Mutations in a nanobody directed at the CRISPR protein Csm2

The target is the CRISPR system Cms protein Csm2 from Clostridium.

Target sequence: MNNSNRWDDSEKYLKYFSEIILKITSLREGYDVYIDECKKYAQYLKREKVTTSQIRKIYSDIMNAETAMDLKRLRPRLAYIAGKNGKNYGIISLINILDEGIKNLEVSDNEEEKKSLKEFIETIVAYRKYYGDNT

Starting nanobody sequence, numbered sequentially along the chain: QVQLVESGGGLVQAGGSLRLSCVVSGSISKRYIMGWYRQAPGKQRELVAAITSSGGELYVDSVKGRFTISKDNAKKTVYLQMNSLKPEDTADYFCNLLQGGRRSGNVWGQGTQVTVSS

All structures and outcomes described here are computed predictions, not experimental measurements.

Round 1 makes the binder mutations R31S in CDR1 and S54K in CDR2, and predicted binding strength is higher than for the starting design. R31 forms salt bridges with target E19 and E100, whereas S31 hydrogen-bonds to target E19 and K23. K54 takes over both salt bridges, giving up the serine's hydrogen bond to the target K15 backbone, and the binder's G101 backbone gains a hydrogen bond to target E113. The positive charge may be better placed at 54, although the two effects cannot be separated. Both mutations are carried forward.

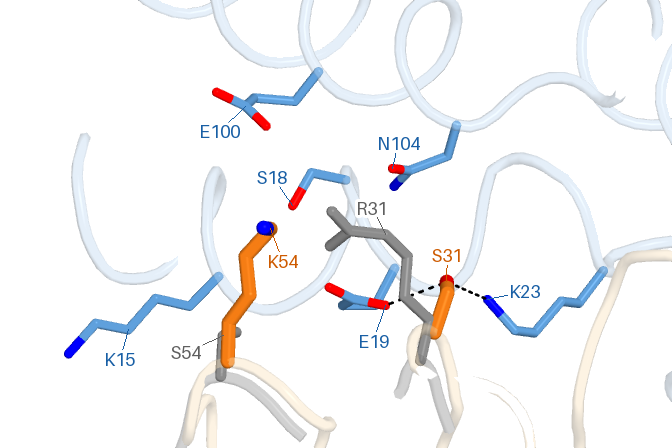
R31S and S54K near target K15, E19, K23 and E100, with old side chains in gray, new ones in orange and target residues in blue. These views use one predicted model apiece and draw its polar contacts as dashes; a bond that most other predictions lack is treated as absent in the text.

Round 2 combines Y32W in CDR1 with G55D in CDR2, which, per the model, probably boosts affinity. Before and after, binder residue 32 only grazes target E19 and K23, and residue 55 only grazes target K15, so the contacts do not explain the gain. Both mutations are kept.

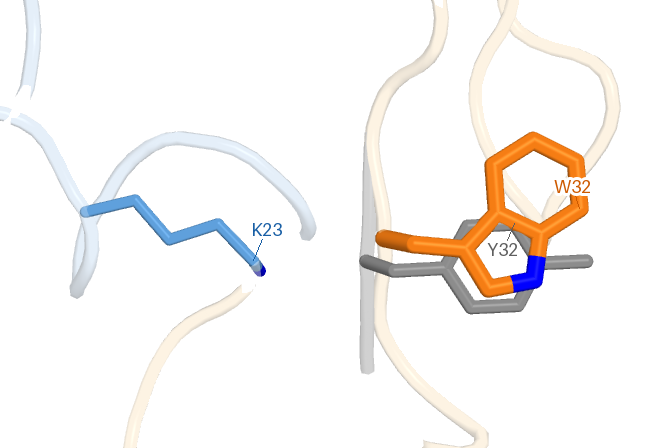
Y32W beside target K23.

With K54L applied in round 3, binding is expected to be greatly reduced. The lysine pairs with target E19 and E100, while the leucine variant cannot be placed reliably on the target. Leucine has no charge to offer these carboxylates, which plausibly accounts for the loss. K54 stays.

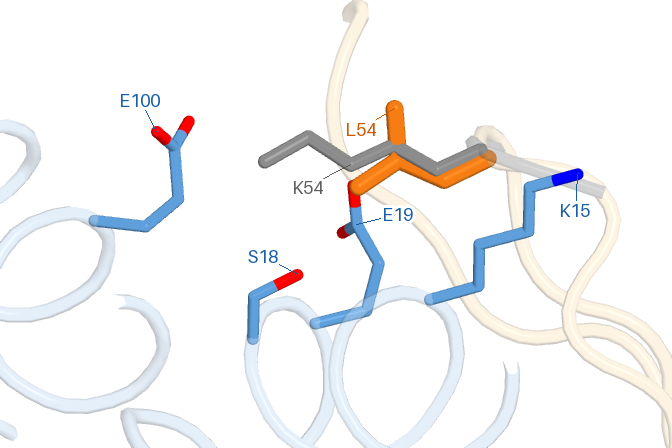
K54L with target K15, S18, E19 and E100.

In round 4, the predicted outcome for S53H and L58Y in CDR2, against the best design so far, is a large loss. Binder S53 hydrogen-bonds to target E19, and L58 rests against target Y16, V33 and E37; the variant has no dependable binding mode. Either ring might crowd its site, and neither is adopted.

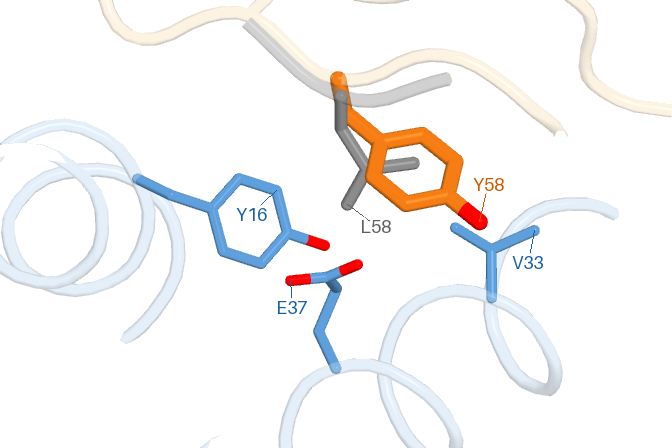
L58Y with target Y16, V33 and E37.

Round 5 tests I33V in CDR1, and modelled binding strength is higher than for the best design so far. Both side chains lie against target E19 and I20, so the contacts show no clear cause. Valine, one carbon smaller, may simply fit this helix more comfortably. The mutation is carried forward.

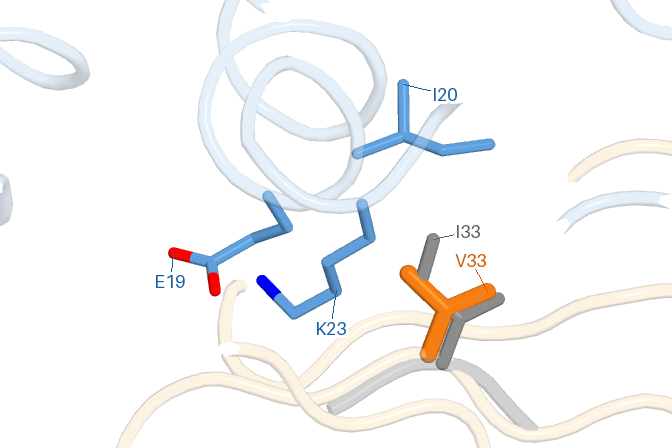
I33V with target E19, I20 and K23.

Round 6 introduces L98F in CDR3, which the model suggests lowers affinity sharply. The leucine nestles against target K23, S26 and L27, where a rigid aromatic ring may not fit. The variant's placement is uncertain, and L98 is retained.

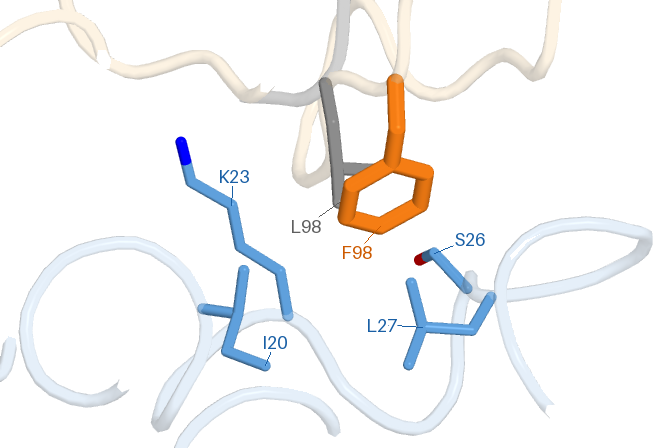
L98F with target I20, K23, S26 and L27.

With T52S in CDR2 and L98Q applied in round 7, predicted binding is much reduced, and no reliable complex emerges. Binder T52 hydrogen-bonds to the target K15 backbone and leans on target Y16 and E19. Serine keeps the hydroxyl but loses a methyl group, while glutamine puts a polar amide in the leucine's place. Either could weaken packing, and both are dropped.

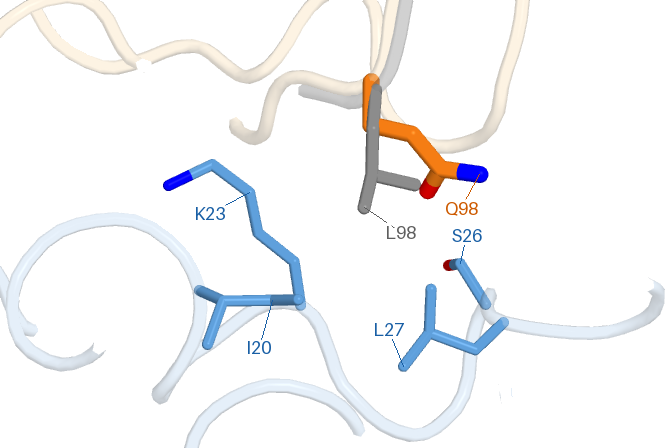
L98Q overlaid on the earlier design's pose, with target I20, K23, S26 and L27.

In round 8, the computed outcome for L98Y is a large loss relative to the best design so far. The leucine's contacts with target K23, S26 and L27 give way to an uncertain arrangement. As with phenylalanine, the site seems ill suited to a ring, and leucine stays.

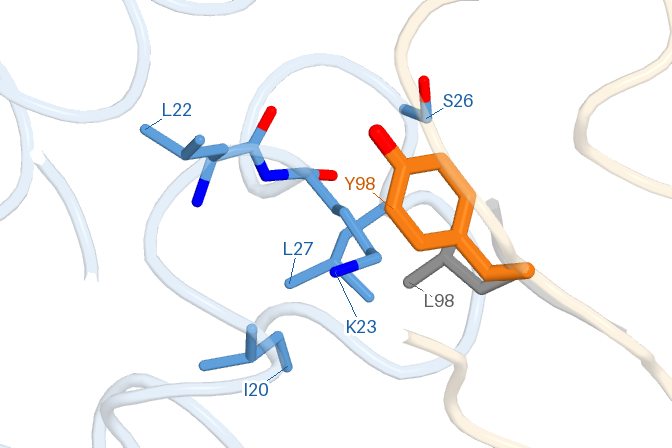
L98Y overlaid on the earlier design's pose, with target I20, L22, K23, S26 and L27.

Round 9 pairs L98E with R102K in CDR3, and predicted binding strength is far lower than for the best design so far. The variant has no trustworthy placement. Binder R102 hydrogen-bonds to target E106 through its backbone, which lysine could also do, so a charge in the leucine's packing site is the likelier cause, though it is not tested alone. Neither mutation is kept.

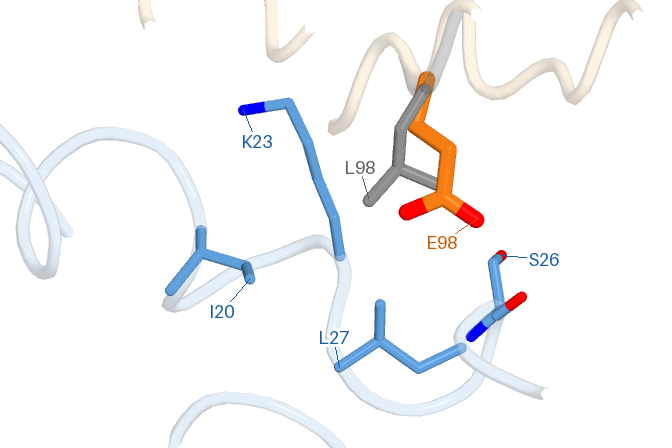
L98E overlaid on the earlier design's pose, with target I20, K23, S26 and L27.

Round 10 tests R102H, which, per the model, probably leaves affinity about the same. The backbone hydrogen bond to target E106 disappears and histidine makes no lasting contact, suggesting that neither this bond nor the arginine contributes much. The design keeps R102.

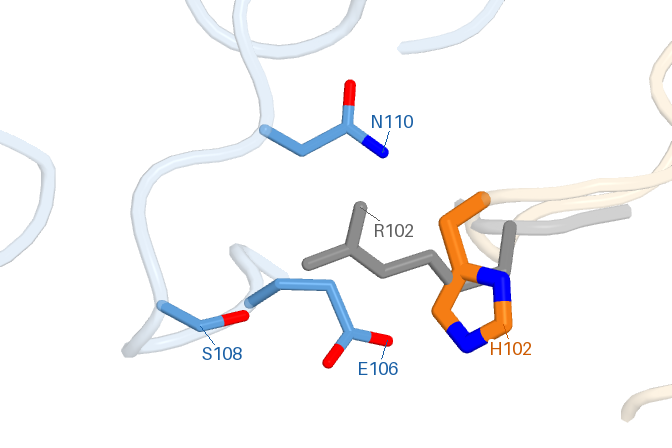
R102H with target E106, S108 and N110.

With S31D applied in round 11, binding is predicted to fall steeply. The serine hydrogen-bonds to target E19 and K23, whereas the aspartate variant finds no convincing position. Repulsion from E19 may outweigh any attraction to K23. S31 remains.

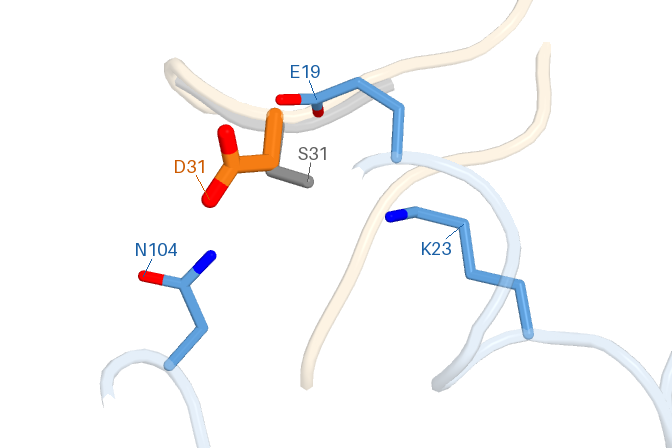
S31D overlaid on the earlier design's pose, with target E19, K23 and N104.

In round 12, the modelled outcome for S31V with L98G is a large loss against the best design so far, and the complex is poorly defined. Valine lacks the hydroxyl that engages target E19 and K23, and glycine has no side chain to set against target K23, S26 and L27. Either could be responsible, and both are discarded.

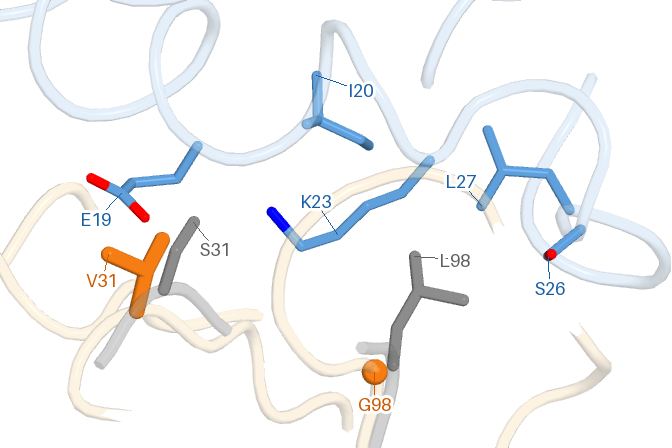
S31V and L98G overlaid on the earlier design's pose, with target E19, I20, K23, S26 and L27.

Round 13 combines L58R with R102G, and computed binding strength is far below that of the best design so far. Binder L58 contacts target V33 and E37; arginine instead lies along target Y16 and E37 and forms a salt bridge with the latter. The backbone hydrogen bond of binder residue 102 moves from target E106 to S26. Binder R45 and L47 gain packing against target E29 and G30, respectively, but binder V60 leaves target V33 and G101 loses its bond to target E113. These scattered changes suggest a shift of the whole nanobody that the new salt bridge does not repay. Neither mutation can be singled out, and neither is kept.

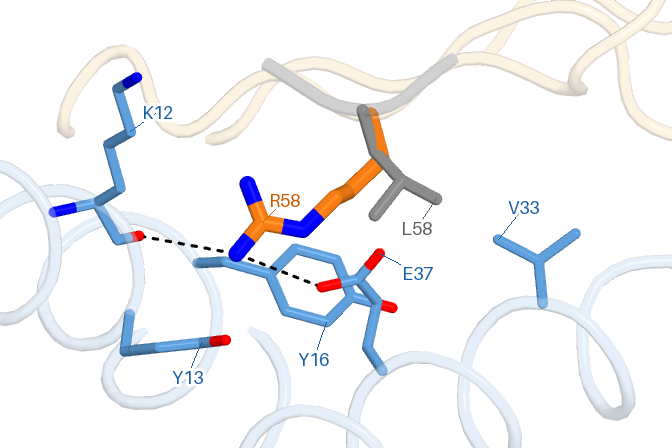
L58R with target K12, Y13, Y16, V33 and E37.

Round 14 makes G56N in CDR2, which the model indicates lowers affinity greatly. The glycine only brushes target K15 and Y16, and the variant cannot be positioned with confidence, so contacts explain little. The loop may need glycine's flexibility or lack room for a side chain. G56 stays.

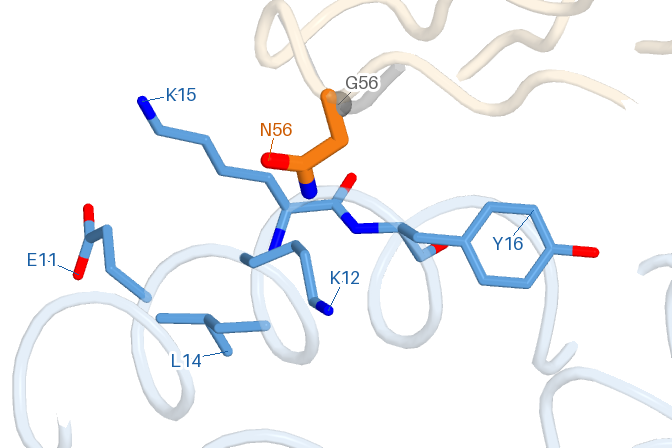
G56N overlaid on the earlier design's pose, with target residues including K12, K15 and Y16.

With S31A applied in round 15, binding is expected to be reduced. Alanine only skims target E19, K23 and N104, and the hydrogen bonds to the first two are gone. Because only the hydroxyl is removed, those bonds probably contribute to binding. Serine is retained.

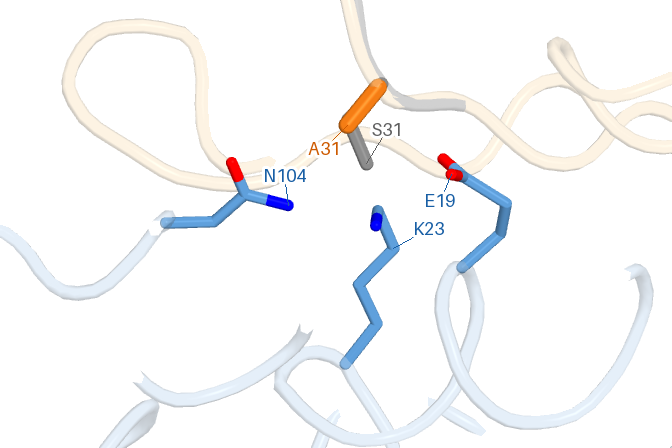
S31A with target E19, K23 and N104.

In round 16, the predicted outcome for S31Y with R102K is a large loss compared with the best design so far, with no settled binding mode. Tyrosine's hydroxyl may reach too far to reproduce the serine's bonds to target E19 and K23. Binder position 102, with its backbone bond to target E106, tolerates histidine, so S31Y is the more plausible cause, though unproven. Both are set aside.

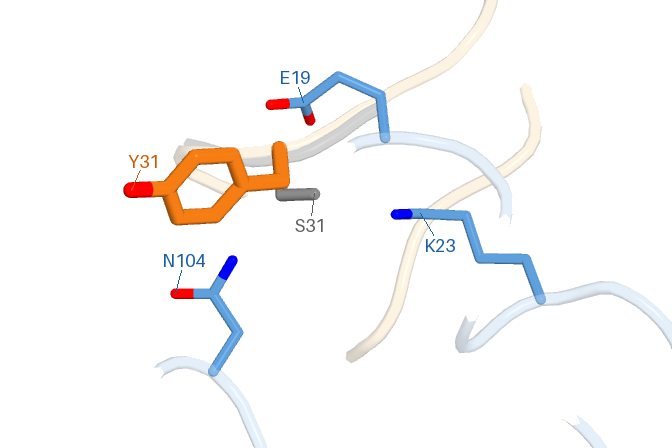
S31Y overlaid on the earlier design's pose, with target E19, K23 and N104.

Round 17 tests G56V, and modelled binding strength is far lower than for the best design so far. The glycine's faint contact with target K15 and Y16 gives way to an unreliable placement. With both polar and nonpolar replacements faring poorly, size or backbone geometry seems the likelier constraint. Glycine is kept.

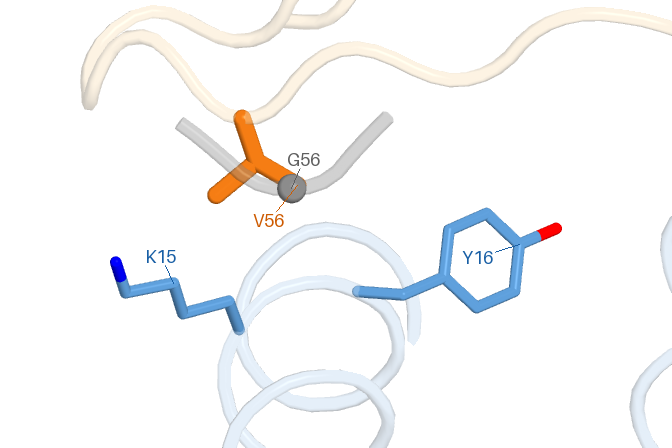
G56V with target K15 and Y16.

The best design overall is the one from round 5, carrying R31S, Y32W, I33V, S54K and G55D. It is predicted to bind far better than the starting design, and its interface is modelled with confidence.

Final sequence: QVQLVESGGGLVQAGGSLRLSCVVSGSISKSWVMGWYRQAPGKQRELVAAITSKDGELYVDSVKGRFTISKDNAKKTVYLQMNSLKPEDTADYFCNLLQGGRRSGNVWGQGTQVTVSS

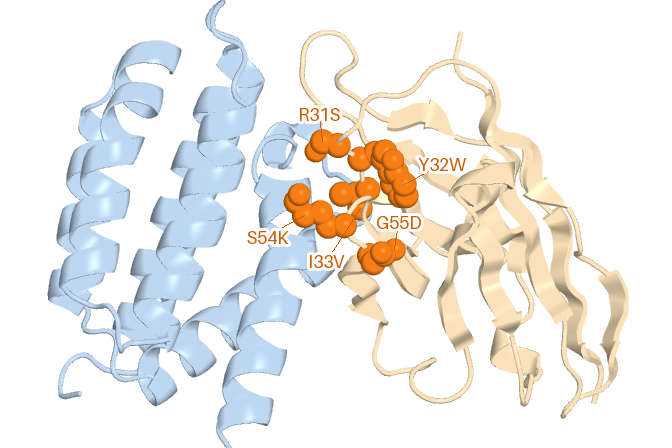
The final complex, with the target in pale blue, the binder in pale orange and side chains that differ from the start as orange spheres.

The predictions favor a binder that surrounds target E19 with complementary side chains: small hydroxyl groups at binder S31 and S53, threonine at 52, a positive charge at K54 and a compact nonpolar residue at 33, where valine is preferred to isoleucine. Binder W32 and D55 are favored as a pair, for reasons the contacts do not reveal. Two binder leucines supply packing, L98 against target K23, S26 and L27, and L58 against target V33 and E37. The evidence for T52, S53 and L58 is less direct, since each is changed only alongside another residue.

The binder's framework extends the interface, with Y37, R45 and W108 around target E29, and L47 and V60 against target V33, though these positions are untested. Binder position 102 appears to allow some variation. The predictions argue against aromatic rings at 98, and less directly against polar residues or glycine there. They also disfavor removing the hydroxyl or adding an acid at 31, exchanging the charge at 54 for a nonpolar group, and replacing the glycine at 56.